# Mutating a nanobody against MntR

The nanobody covered a largely helical surface of MntR, a bacterial transcriptional regulator. Lysines, glutamates and glutamines lined this surface, with hydrophobic leucines and isoleucines among them. Nothing was tested in an assay: every structure and every effect on binding was predicted by a model.

Target sequence: MLTSTLEDYLEAIIILTKKNKKARIKDIGQHLKVKNPSVVSAVSTLIENGYARQKRYSHVELTQKGRIAAEQIHQKHKTIAKFLKDILKIDEHTAKKDACKIEHIISPQTYKKILLALEETER

Starting nanobody: QVQLVESGGGLVQPRGSLRLSCAASGFSIRYYLMSWYRQAPGKEREMVSTIFGLDDDTNYSDSVKGRFTISRDNAKNTVYLHMNSLKPEDTAVYYCNAIAGDINPWGQGTQVTVSS

At the start, the binder's CDR1 loop lay against target Leu115, Leu118, Glu119 and Glu122. CDR2 followed the target helix from Arg67 to Lys82, while CDR3 reached target Gln72, Pro108 and Lys112. Each round was built on and compared with the baseline, the best design up to that point.

## Round 1: S28Y+D57M

S28Y+D57M improved predicted binding and became the baseline. Binder Tyr28 kept the serine's contacts with target Glu119 and also reached Glu122. Binder Met57 gave up the aspartate's salt bridge to target Lys18 and packed against His74, removing a negative charge from beside Glu71. Binder Thr50 gained a hydrogen bond to that glutamate, while binder Asp55 exchanged its salt bridge with target Lys78 for a hydrogen bond to His74. Reduced repulsion may have helped, though neither mutation was tested alone.

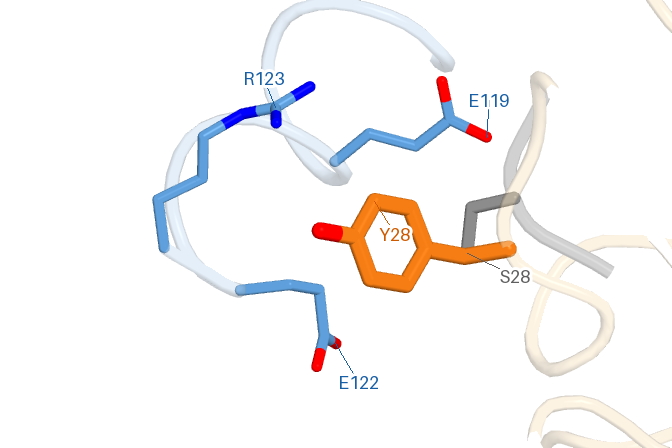
S28Y near target Glu119, Glu122 and Arg123, with the old side chain gray, the new one orange and target residues blue. Each close-up shows one of several predicted models, with close polar atoms joined by dashes; the text follows the consensus of the predictions, so the two can differ.

## Round 2: F52H

F52H was favored by the calculation and carried forward. Binder Phe52 had rested against target Gln75 and Lys78. The histidine packed against target Glu71 and His74 and hydrogen-bonded to Glu71 and Lys78. A ring able to both donate and accept hydrogen bonds probably suited these oppositely charged neighbors. Meanwhile, binder Gly53 gained a backbone hydrogen bond to target Gln75 as binder Tyr31 lost one.

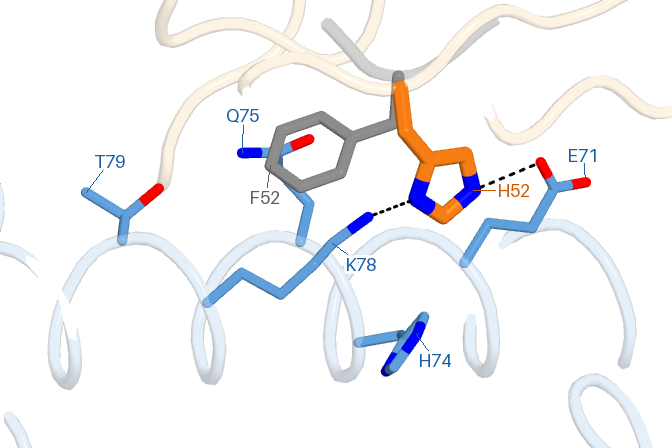
F52H among target Glu71, His74, Gln75 and Lys78.

## Round 3: L54A+A100G+I103D

L54A+A100G+I103D was far inferior by the score and was dropped. Binder Leu54 had contacted target Lys78, Thr79 and Lys82, while binder Ala100 and Ile103 had met target Leu115 and Lys112, respectively. All three mutations removed nonpolar surface, a plausible cost, but the variant could not be placed reliably on the target.

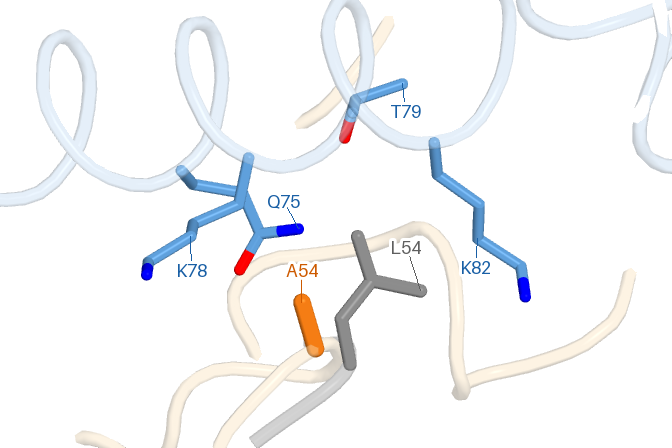
L54A beside target Lys78, Thr79 and Lys82.

## Round 4: Y31F+G53R+L54S

Y31F+G53R+L54S sharply reduced predicted binding, so the baseline stood. The binder lost the Tyr31 hydroxyl near its hydrogen-bond partner, target Glu122, along with the Leu54 side chain. A bulky arginine also replaced binder Gly53, whose backbone had bonded to target Gln75. No dependable complex emerged, and the three effects could not be separated.

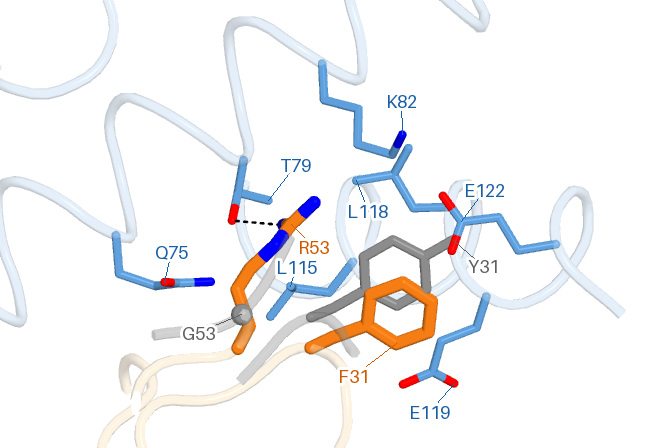
Y31F and G53R with target Gln75, Lys82, Leu118 and Glu122.

## Round 5: A100G

With A100G alone, the modelled interaction got weaker, and the mutation was discarded. Binder Ala100 had packed against target Leu115, whereas glycine only grazed Leu115 and Tyr111. The lost methyl group, or added loop flexibility, apparently outweighed gains elsewhere, including a salt bridge from binder Asp102 to target Lys112.

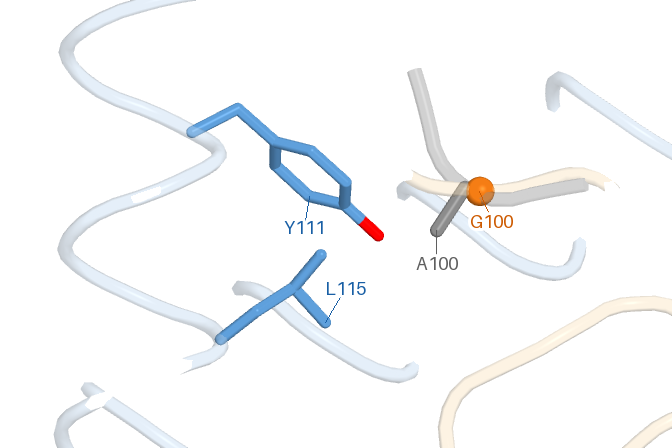
A100G next to target Tyr111 and Leu115.

## Round 6: Y31H

Y31H left predicted binding essentially unchanged, and tyrosine stayed. Binder His31 preserved the hydrogen bond to target Glu122 and the packing against Leu118 and Glu119, but no longer lay against Lys82 or Glu122. A smaller polar ring seemed able to do most of the same job.

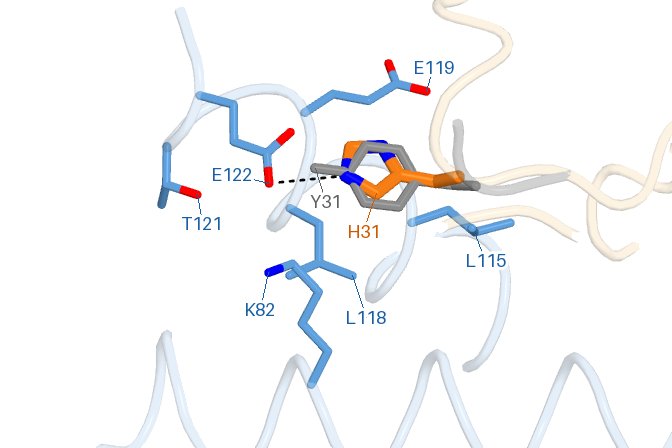
Y31H with target Lys82, Leu118, Glu119 and Glu122.

## Round 7: I29F+I99R

The calculation disfavored I29F+I99R, and the pair was set aside. Binder position 29 had no consistent target contact before or after. Binder Arg99 kept the isoleucine's packing against target Gln72 and added a hydrogen bond to it, while binder Tyr37 reached target Ile68. These gains did not explain the decline.

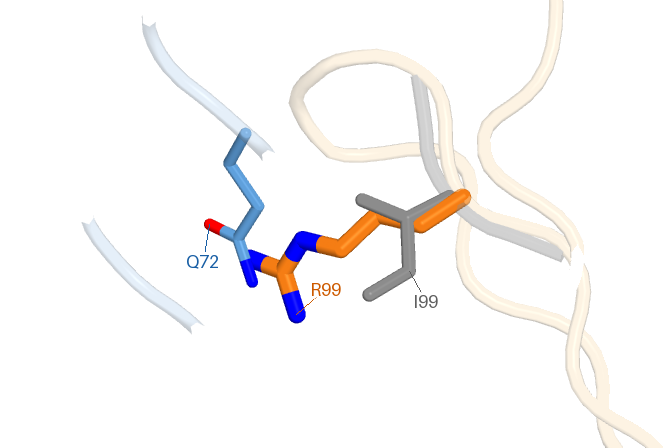
I99R beside target Gln72.

## Round 8: Y32N+L33N

Y32N+L33N made the modelled interaction much weaker and was rejected. Binder position 32 touched the target only lightly with either residue. Binder Leu33 had packed against target Glu71 and Gln72, whereas Asn33 offered a hydrogen bond to Glu71. The nanobody shifted, and its Thr50 lost hold of that glutamate. Small polar side chains may have left this part of the interface poorly supported.

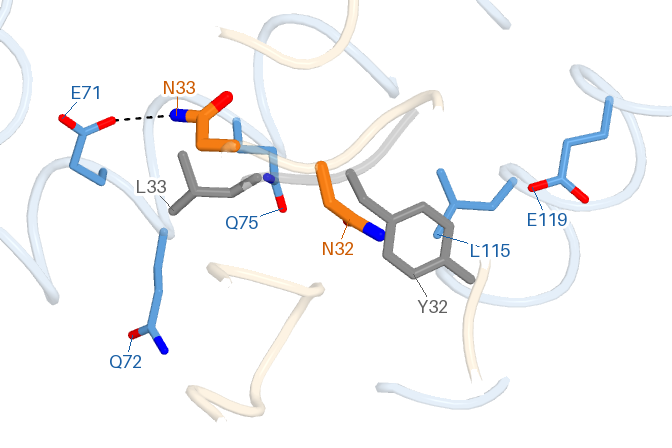
Y32N and L33N with target Glu71, Gln72, Gln75 and Leu115.

## Round 9: I29F

I29F by itself was inferior by the score and was not kept. Binder Phe29 merely brushed target Glu119, and binder Tyr28 lost its contact with target Glu122, although packing was gained elsewhere. The larger ring may have disturbed the shape of CDR1, which could also account for round 7.

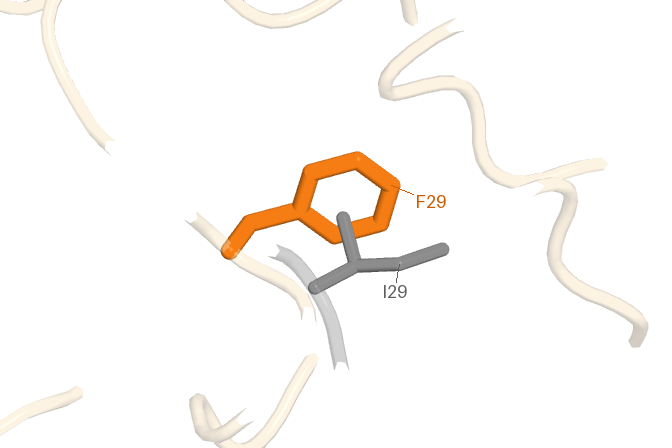
I29F, with no target residue near enough to be drawn.

## Round 10: Y32L+I99R

Y32L+I99R was superior by the score and became the baseline. Binder Tyr32 had only skimmed target Gln75, Leu115 and Glu119, but Leu32 settled against Leu115. Binder Arg99 made less contact with target Gln72 than isoleucine had, and binder Tyr28 lost its packing against target Glu122. The hydrophobic pairing of leucines was a plausible source of the gain, though Y32L was never isolated.

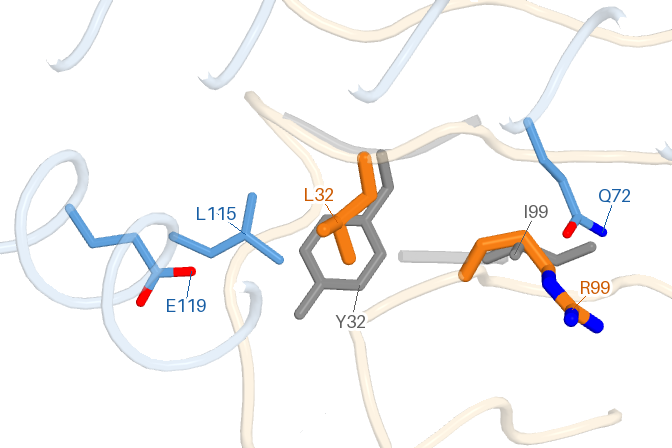
Y32L and I99R with target Gln72, Leu115 and Glu119.

## Round 11: G53Q

G53Q greatly reduced predicted binding, and glycine was retained. Binder Gly53 had made a backbone hydrogen bond to target Gln75, and the variant had no trustworthy placement. As with arginine in round 4, a side chain may have crowded the helix or prevented a backbone conformation that glycine allows.

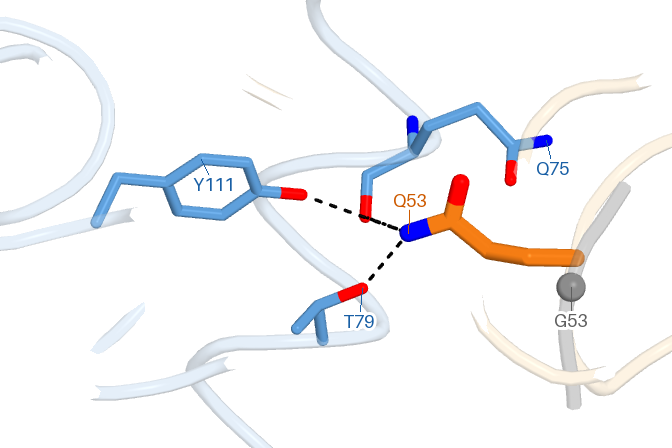
G53Q near target Gln75, Thr79 and Tyr111.

## Round 12: R30H+H52Y+T58Q

R30H+H52Y+T58Q was strongly disfavored by the calculation and dropped. Binder Arg30 had formed a salt bridge with target Glu122, binder His52 had hydrogen-bonded to target Glu71 and Lys78, and the backbone of binder Thr58 had bonded to target Lys18. The variant's position was too uncertain to show which of these suffered.

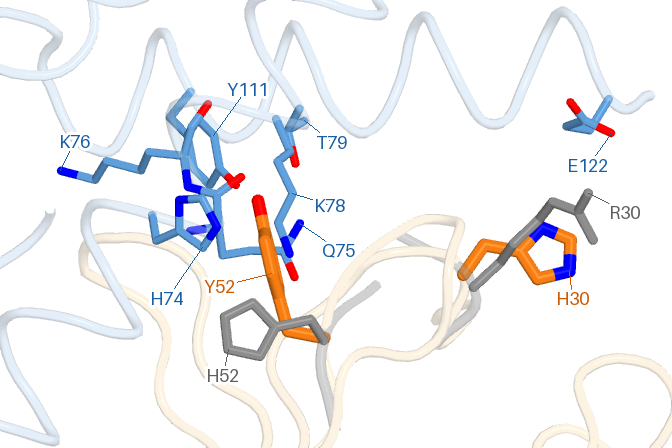
H52Y and R30H near target His74, Gln75, Lys78 and Glu122, with the variant laid onto the baseline's pose.

## Round 13: I103V

I103V was about level with the baseline by the score, so isoleucine remained. Both binder residues made only glancing contact with target Lys112, which probably left little to lose by trimming one carbon.

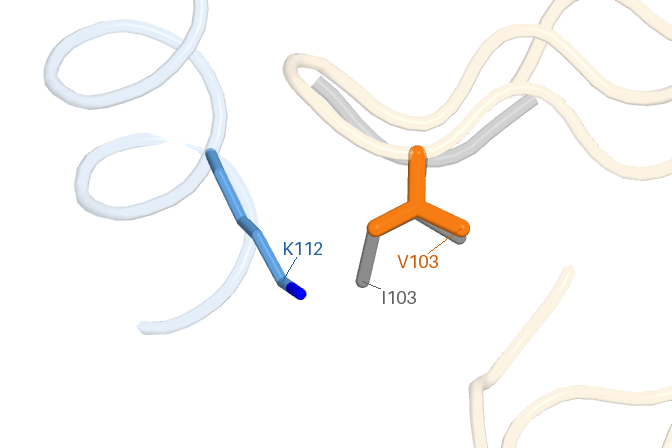
I103V beside target Lys112.

## Round 14: H52F+I103D

The modelled interaction got far weaker with H52F+I103D, and neither mutation was kept. Binder Phe52 still lay against target Glu71 and His74 but could not make histidine's hydrogen bonds. Binder Asp103 formed no salt bridge with target Lys112, and binder Tyr31, Leu32 and Leu33 each lost some packing. The result agreed with round 2, although the aspartate may have shared the blame.

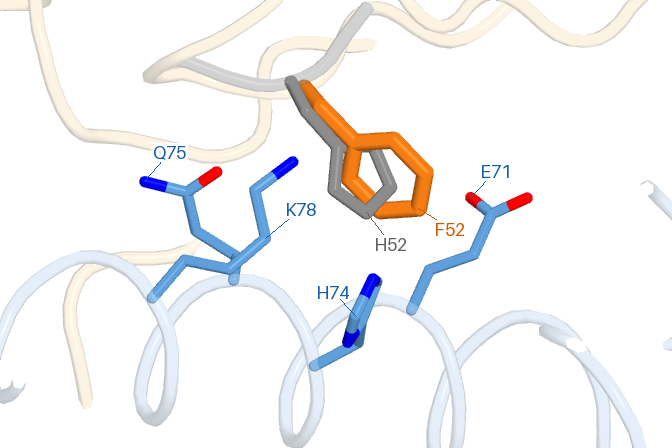
H52F among target Glu71, His74, Gln75 and Lys78.

## Round 15: T58G

T58G was far inferior by the score and was discarded. The backbone hydrogen bond from binder position 58 to target Lys18 survived, though binder Met57 lost its packing against target His74. The contacts hardly explained so large a drop; glycine may have loosened this end of CDR2.

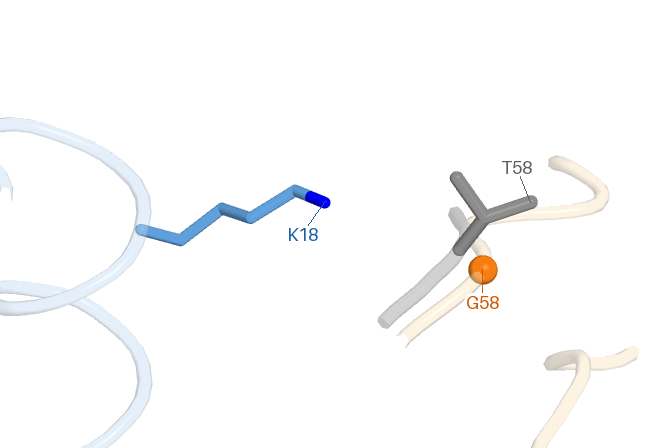
T58G next to target Lys18.

## Round 16: Y28R+L54E+N59L

Y28R+L54E+N59L improved predicted binding and was adopted. Binder Arg28 packed against target Glu119, as tyrosine had. Binder Glu54 lost the leucine's contact with target Lys78 but stayed against Lys82 and added a salt bridge to it. Binder Leu59 gave up a hydrogen bond to target Glu71 while still packing there, reached Ile14 and made a backbone hydrogen bond to Arg67. Together these gains apparently outweighed the losses, which included the hydrogen bond from binder Tyr31 to target Glu122.

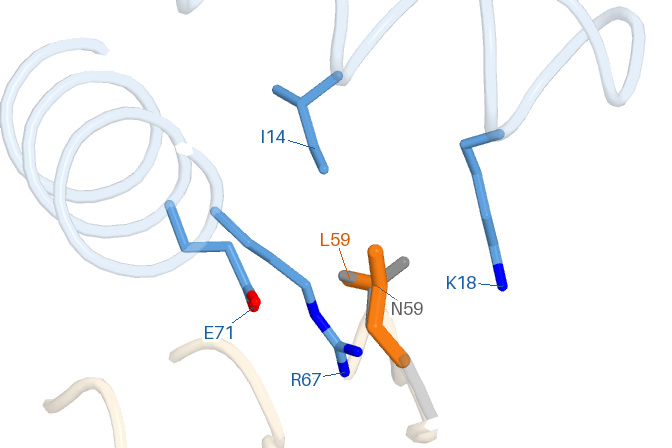
N59L with target Ile14, Lys18, Arg67 and Glu71.

## The resulting design: S28R+Y32L+F52H+L54E+D57M+N59L+I99R

Round 16 gave the best design overall. It was far superior to the start by the score, and its interface was predicted with confidence.

Final nanobody: QVQLVESGGGLVQPRGSLRLSCAASGFRIRYLLMSWYRQAPGKEREMVSTIHGEDDMTLYSDSVKGRFTISRDNAKNTVYLHMNSLKPEDTAVYYCNARAGDINPWGQGTQVTVSS

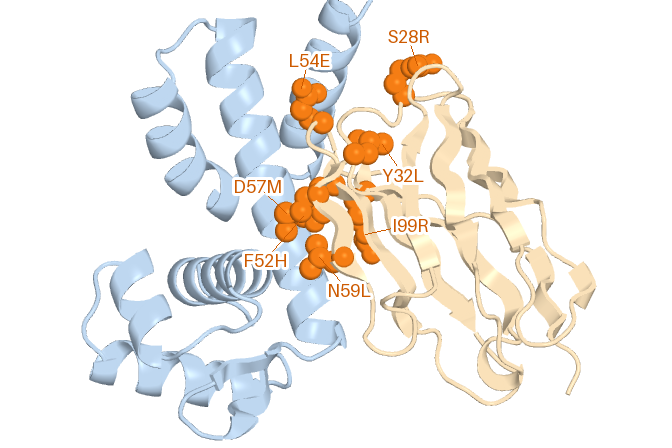
The whole final complex, with MntR pale blue, the nanobody pale orange and side chains that differ from the start as orange spheres.

## What MntR wants from a binder

The predictions favored a CDR2 matched to the charged target helix. The clearest preferences in the binder were histidine at 52, linking target Glu71 and Lys78, glycine at 53 beside target Gln75, and threonine over glycine at 58. Binder Glu54 opposite target Lys82, and nonpolar binder Met57 and Leu59, were favored only within combinations.

Elsewhere, the calculations favored compact hydrophobic packing: binder Ala100 and probably Leu32 against target Leu115, and probably binder Leu33 against target Glu71 and Gln72. Binder position 31 accepted tyrosine or histidine, and 103 accepted isoleucine or valine. The individual value of binder Arg28 and Arg99 remained unresolved.

The predictions argued against a large side chain at binder position 53, phenylalanine at 29 or 52, and glycine at 58 or 100. Combinations that shrank 54, put asparagines at 32 and 33, or placed aspartate at 103 were also disfavored. Even on this polar surface, predicted binding was best when hydrogen bonds and salt bridges came with close packing.